# Nanobody substitutions against a Bergeyella cardium DUF4286 family protein

Target, the DUF4286 family protein: MSILSLTFHCPEAVIKNWEKYFNQQLLQSIQGFKSVHQHIFSEIYSEMINEGKNYNLLLFFSTSSDRDDFLNSELLHLKDTIETIFSGEVMTFATLLNAISSSL

Starting nanobody, numbered sequentially along the chain: EVQLQASGGGLVQAGGSLRLSCAASRSLSELLIFGWYRQAPGKQRELVASITRYGRIYYPDSVKGRFAISRDNAENTVYLQMNSLKPEDTAVYYCNTIDRGADNFWGQGTQVTVSS

Predicted structure:
């Protein structure tokens, strides 16, 4: 099981508009990710972060090939969309994970 | 507040073409992203084309090479040219935009029916 972890850092000034975006557009866009068969979207809790908010999106793929195709297509579009809406103020970090064990 | 009016749907035979229009109630220069979506009965709404205010365009593989999105700032209108239409393109088509406040606005749908 191949996993893509996307972490979004949202400075305080953009949190309100980020929450509008994810509720009105991002969550719906995830439904259209054909190679993704499950997702988990979460707010990241950390007592060491006093500014802004962090969010995580886990995307689950059947194969690493499907994940690679996503990285070179839908992910680029998603990053372009976020950059356009937030003028580059929302930072997006991607981490590739290969499951070793899961009870999901 | 942005109002969108989608039009241009209809019945067409497979292999045919249609052009959809989406007229906006505000200048396109005030809007960030424009999208065309479609929804067939019993299916989820899916993106079929988008264009950013900077001209970056995206198509999913299912329509790439057959559909073309464009905009006309003078007419406050975004277009979807649909060529080589297939029965699986049958759906209600919606236009969408996102403004500077990250608010989404949707047009009413226009039906496209492709007969075999």
């Amino acid at each position: 099981m191949s996993i893509l972890s996307l972490t979004f850092h949202c400075p305080e000034a953009v949190i309100k508009n980020w929450e509008k975006y994810f509720n009105q557009q991002l969550l719906q866009s995830i439904q259209g990710f054909k190679s993704v068969h499950q997702h988990i979207f979460s707010e990241i809790y950390s007592e060491m972060i006093n500014e802004g908010k962090n969010y995580n999106l886990l995307l689950f793929f059947s194969t690493s090939s499907d994940r690679d195709d996503f990285l070179n297509s839908e992910l680029l579009h998603l990053k372009d969309t976020i950059e356009t809406i937030f003028s580059g103020e929302v930072m997006t970090f991607a981490t590739l994970l290969n499951a070793i064990s899961s009870s999901l | 507040e942005v109002q969108l009016q989608a039009s241009g749907g209809g019945l067409v035979q497979a292999g045919g073409s249609l052009r959809l229009s989406c007229a906006a109630s505000r200048s396109l220069s005030e809007l960030l992203i424009f999208g065309w979506y479609r929804q067939a009965p019993g299916k989820q709404r899916e993106l079929v084309a988008s264009i950013t205010r900077y001209g970056r365009i995206y198509y999913p593989d299912s329509v790439k090479g057959r559909f073309a999105i464009s905009r006309d700032n003078a007419e406050n209108t975004v277009y979807l040219q649909m060529n080589s239409l297939k029965p699986e393109d049958t759906a209600v088509y919606y236009c969408n935009t996102i403004d500077r406040g990250a608010d989404n606005f949707w047009g009413q749908g226009t039906q496209v029916t492709v007969s075999s």

All structures and binding outcomes here were computed from modelled interfaces, not measured.

## 1. Positions 102 and 103

A to K at position 102 and D to Y at position 103, both in CDR3, left the nanobody a much weaker predicted binder. In the parent, A102 rested against target N17 and D103 formed a salt bridge with target K20. The variant had no reliable pose, but removing an acid and adding a base near that lysine was plausibly unfavorable.

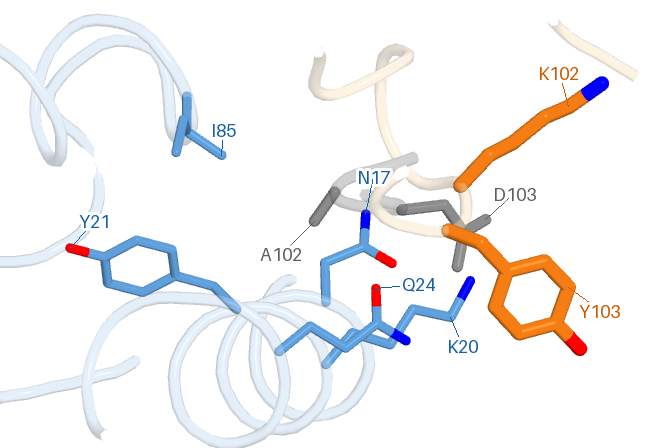
Binder A102K and D103Y overlaid on the parent's pose near target N17, K20 and Q24, with old side chains gray, new ones orange and target residues blue. In every panel, a dashed line is a polar contact in that particular model; the text follows the consensus of the predictions, so the two can differ.

## 2. Positions 56 and 96

With R to S at position 56 (CDR2) and N to R at position 96 (CDR3), the design looked like a large step backward in predicted binding. R56 had paired with target D80, while N96 only grazed target Q25. No dependable pose emerged, and either substitution could have been responsible.

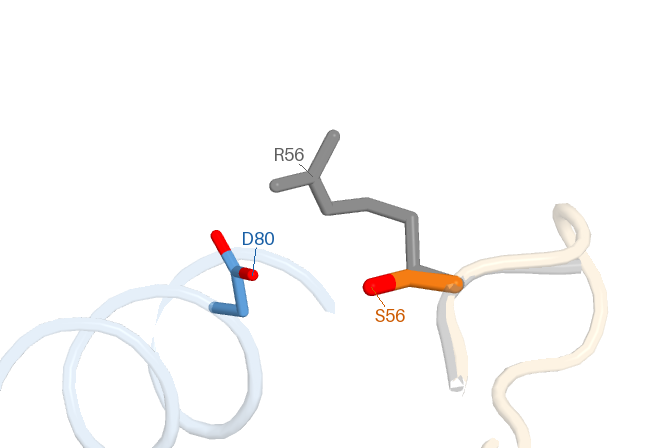
Binder R56S overlaid on the parent's pose beside target D80.

## 3. Position 53

R to I at position 53, in CDR2, was a predicted winner for binding. The arginine had no consistent target contact, and the isoleucine merely brushed target T84. Binder N104 gained a hydrogen bond to target Q25, but the local contacts explained little. This design became the parent.

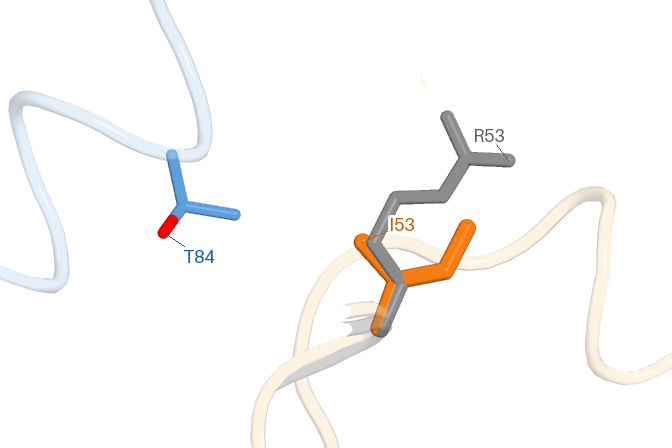
Binder R53I near target T84.

## 4. Positions 52 and 54

With T to F at position 52 and Y to S at position 54, both in CDR2, the modelled complex seemed more tightly bound. T52 had hardly reached target T84, whereas F52 lay against target H77, D80, T81 and T84, and binder S50 now met H77 too. Broad coverage of this helix by the ring probably outweighed the lost contacts of Y54 with target T84 and L32 with target I85. Both substitutions were carried forward.

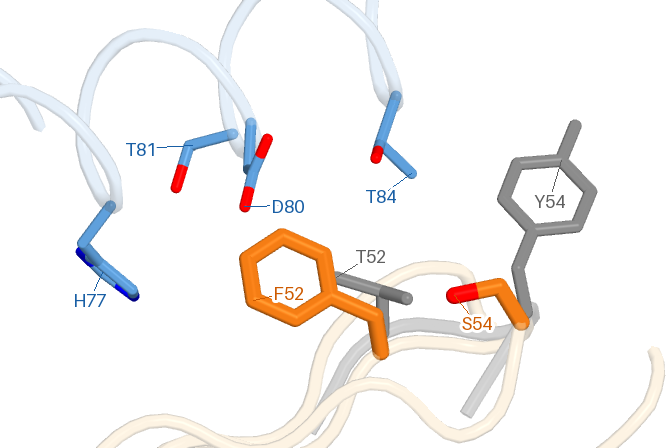
Binder T52F and Y54S beside target H77, D80, T81 and T84.

## 5. Positions 52 and 102

F to L at position 52 and A to M at position 102 rendered the binder far less sticky in the prediction. Leucine still met target D80 and T84 but lost H77 and T81. Methionine reached beyond target N17 to K20, I85 and F86, yet the added contact did not rescue the pair, and the parent stayed.

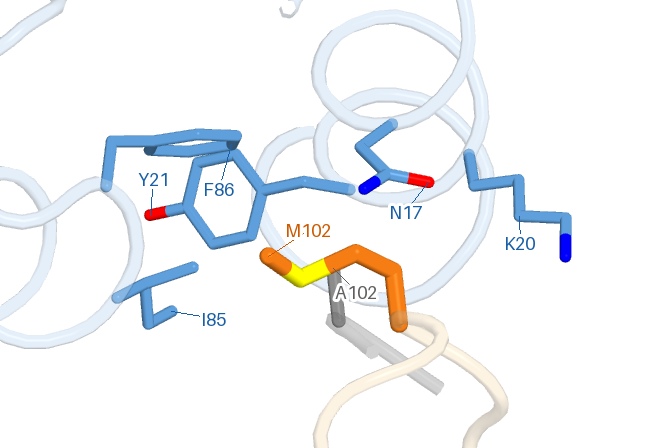
Binder A102M among target N17, K20, I85 and F86.

## 6. Position 50

What S to F at position 50 produced was much weaker predicted binding. This CDR2 serine had both touched and hydrogen-bonded to target H77. Phenylalanine kept only the touch, suggesting that a small polar group suited the spot better than a bulky ring.

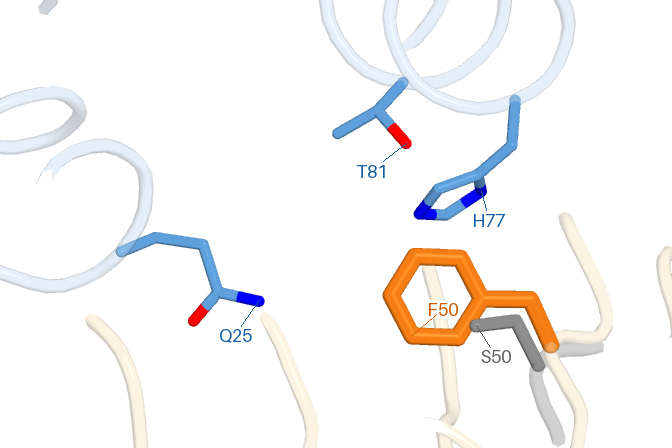
Binder S50F near target Q25, H77 and T81.

## 7. Positions 52 and 58

F to A at position 52 and Y to T at position 58 left the nanobody a far weaker binder in the model. A52 only skimmed target T84, and although T58 still met target H77, binder S50 lost its hydrogen bond there. Removing both CDR2 rings probably left too little surface against the helix.

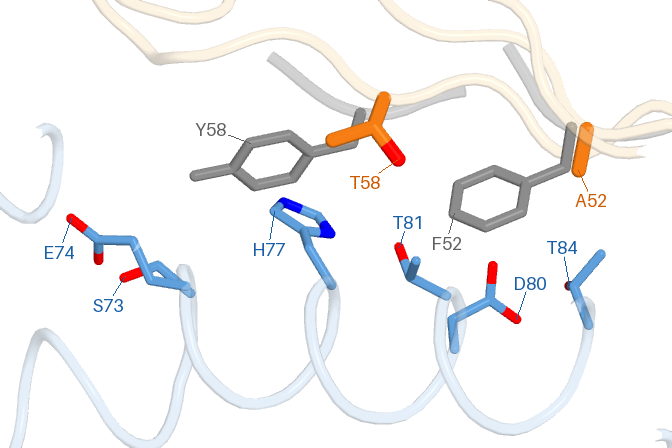
Binder F52A and Y58T along target H77, D80, T81 and T84.

## 8. Positions 101 and 103

The design with G to Y at position 101 and D to Q at position 103 looked like a step backward in predicted binding. Target K20 lost both the backbone hydrogen bond from G101 and the salt bridge from D103, and the new side chains made only glancing contact. Binder N104 also lost its bond to target Q25. The weakened hold on K20 was a likely cause.

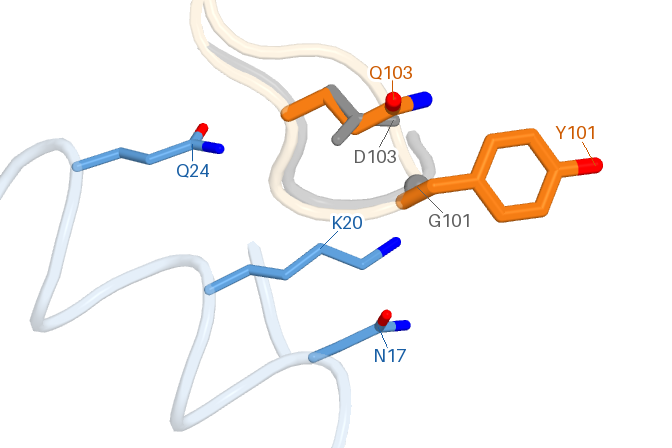
Binder G101Y and D103Q near target N17, K20 and Q24.

## 9. Positions 52 and 102

F to T at position 52 with A to H at position 102 was a heavy loser for predicted binding. The pair removed the ring covering target H77 through T84 and added bulk beside target N17. Without a trustworthy pose, the new contacts could not be assessed.

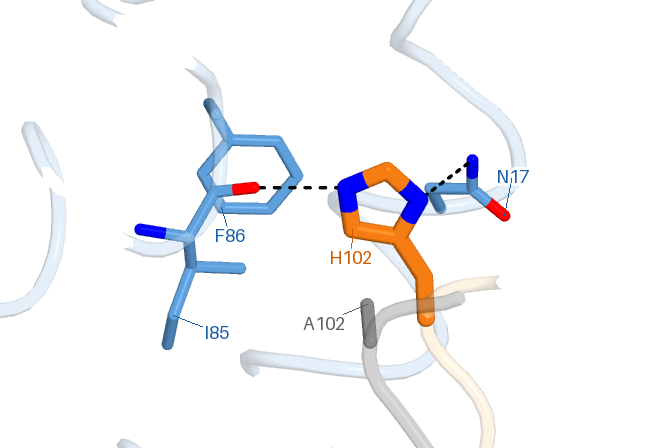
Binder A102H near target N17, I85 and F86.

## 10. Position 103

With D to E at position 103, the modelled complex seemed about as tightly bound as the parent. Glutamate preserved the salt bridge to target K20 and added a hydrogen bond to target Q24, while binder N104 lost its bond to target Q25. Charge apparently mattered more here than length. The parent kept D103.

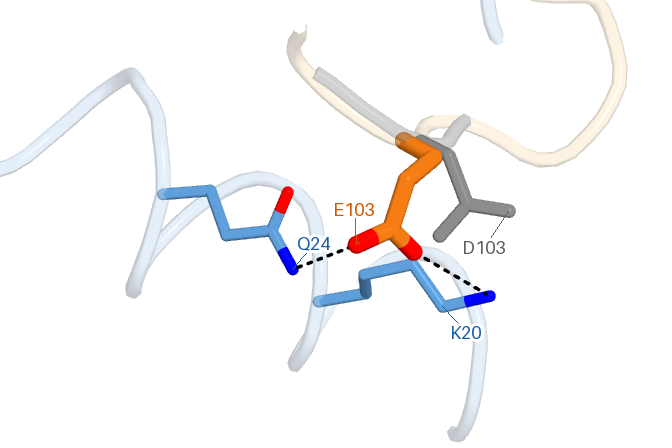
Binder D103E beside target K20 and Q24.

## 11. Positions 102 and 104

A to P at position 102 and N to T at position 104 rendered the binder stickier in the prediction. Proline kept the contact with target N17, added target I85, and may have stiffened CDR3. T104 retained the backbone hydrogen bond to target Q24 but let go of Q25, which bonded to binder N96 instead. Binder D103 gained a bond to Q24, and L32 returned to I85. Both substitutions entered the parent, their separate contributions unknown.

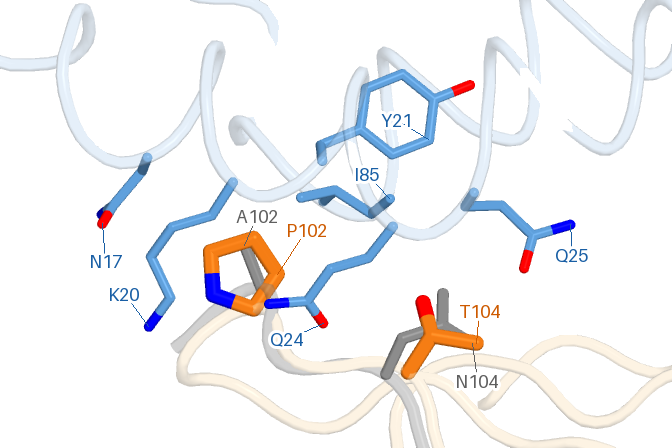
Binder A102P and N104T near target N17, Q24, Q25 and I85.

## 12. Positions 56 and 101

What R to G at position 56 and G to L at position 101 produced was essentially unaltered predicted binding. The salt bridge to target D80 vanished, and the backbone hydrogen bond at binder position 101 moved from target K20 to N17. Either the bridge was dispensable here or the substitutions offset each other. Neither was kept.

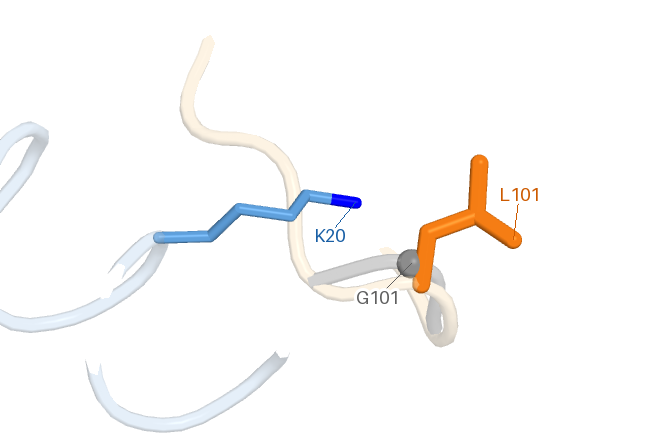
Binder G101L near target K20.

## 13. Positions 52 and 104

F to N at position 52 and T to S at position 104 left the nanobody a weaker predicted binder. N52 replaced the ring's broad contact with hydrogen bonds to target D80 and T84. S104 kept its hold on target Q24 and added a bond to Q25. The extra polar bonds, which compete with water, apparently could not make up for the lost packing.

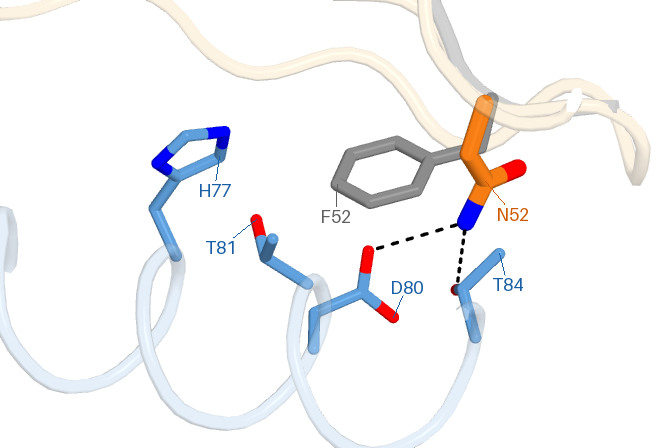
Binder F52N beside target H77, D80, T81 and T84.

## 14. Position 56

The design with R to I at position 56 looked like a major step backward in predicted binding. It had no credible pose. Isoleucine could not pair with target D80, but glycine had been tolerated in design 12, so the missing salt bridge was an incomplete explanation. A branched hydrophobic side chain may have suited the loop or the nearby acid poorly.

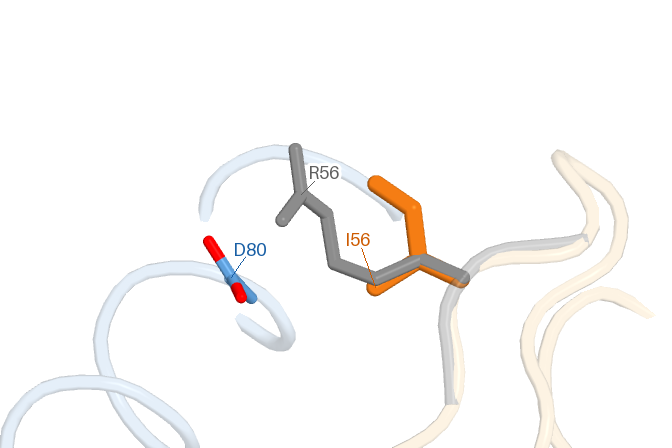
Binder R56I overlaid on the parent's pose beside target D80.

## 15. Positions 50 and 52

S to Q at position 50 with F to N at position 52 was a loser for predicted binding. Q50 kept a hydrogen bond to target H77 and added one to T81, while N52 again bonded to target D80 and T84. Binder L32, Y58 and G101 lost their contacts with target I85, S73 and K20, respectively. As in design 13, polar bonds seemed a poor trade for the ring.

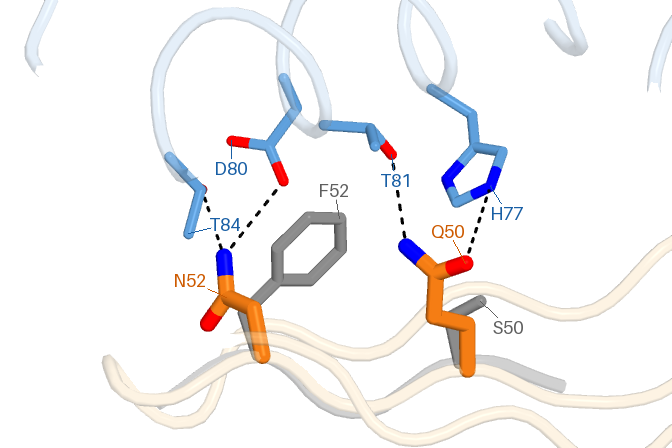
Binder S50Q and F52N beside target H77, D80, T81 and T84.

## 16. Positions 52 and 102

With F to L at position 52 and P to W at position 102, the modelled complex seemed far more loosely bound. Tryptophan added contact with target K20 and F86, but binder L52, L47 and S50 all ceased to pack against target H77. The pattern echoed design 5, again without separating the smaller residue at 52 from the larger one at 102.

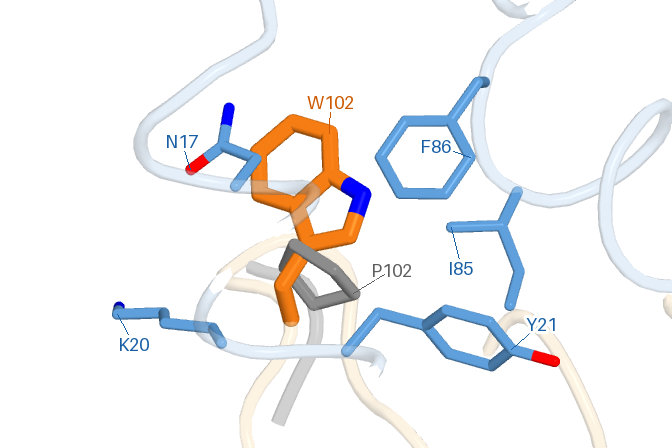
Binder P102W among target N17, K20, I85 and F86.

## 17. Position 58

Y to N at position 58 rendered the binder much less sticky in the prediction. The tyrosine had rested against target S73 and H77, and the variant yielded no reliable pose. Together with design 7, this suggested that a short polar side chain could not replace the ring.

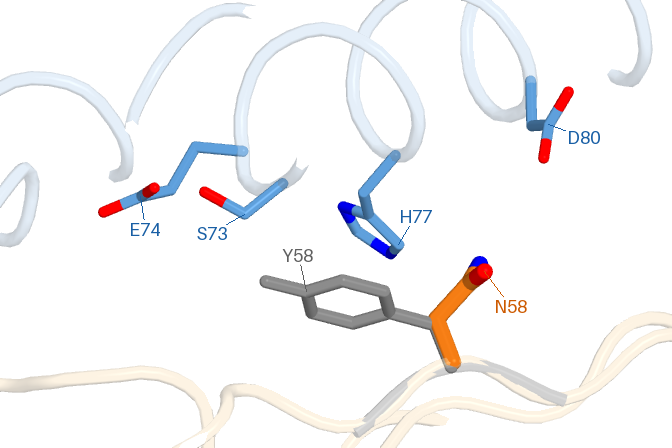
Binder Y58N overlaid on the parent's pose near target S73, H77 and D80.

## 18. Positions 32 and 52

What L to A at position 32 (CDR1) and F to Y at position 52 produced was far weaker predicted binding. Y52 kept the ring's contacts and added hydrogen bonds to target H77 and T81, while A32 lost target I85. Binder S50 also stopped packing against H77, and G101 lost its bond to target K20. The shortened side chain, the cost of accommodating a hydroxyl, or both could have been responsible.

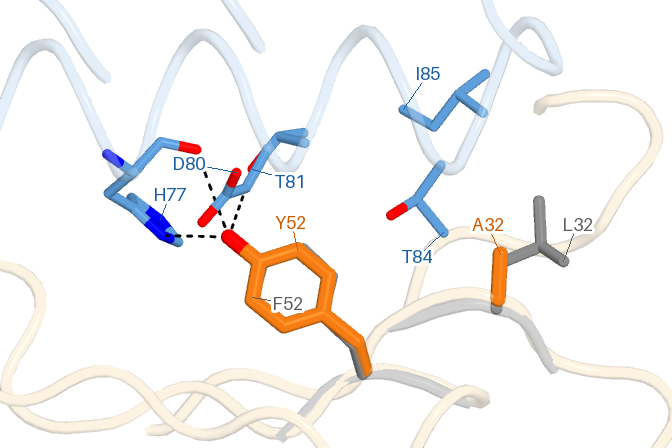
Binder L32A and F52Y near target H77, T81, T84 and I85.

## The best design and what the target wants

Design 11 was the best overall, predicted to bind far better than the start and with a confidently modelled interface. It carried F52, I53, S54, P102 and T104.

Final sequence: EVQLQASGGGLVQAGGSLRLSCAASRSLSELLIFGWYRQAPGKQRELVASIFISGRIYYPDSVKGRFAISRDNAENTVYLQMNSLKPEDTAVYYCNTIDRGPDTFWGQGTQVTVSS

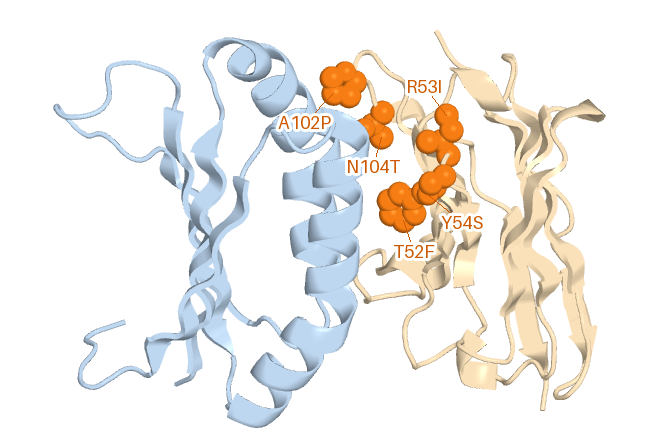
The whole final complex, with the target pale blue, the binder pale orange and side chains that differ from the start as orange spheres.

Along the target helix from S73 to I85, the predictions favored broad packing, with phenylalanine at binder position 52 and tyrosine at 58. Small, polar S50 hydrogen-bonded to target H77, while hydrophobic binder L32, I33 and I98 met target I85. Isoleucine was preferred to arginine at 53, for unclear reasons. Binder R56 paired with target D80, although glycine was tolerated there alongside L101.

On the target helix from N17 to Q25, the predictions favored an acid, D or E, at binder position 103 opposite target K20, and compact P102 together with T104. Backbone hydrogen bonds from binder 101 and 104 held target K20 and Q24, while binder Y37 and N96 bonded to target Q25.

The clearest substitutions to avoid, each tested alone, were phenylalanine at 50, isoleucine at 56 and asparagine at 58. Designs that replaced F52, put a large residue at 102 or removed the charge at 103 also all fared worse, though always with a second substitution present. Extra contacts or hydrogen bonds alone did not ensure better predicted binding.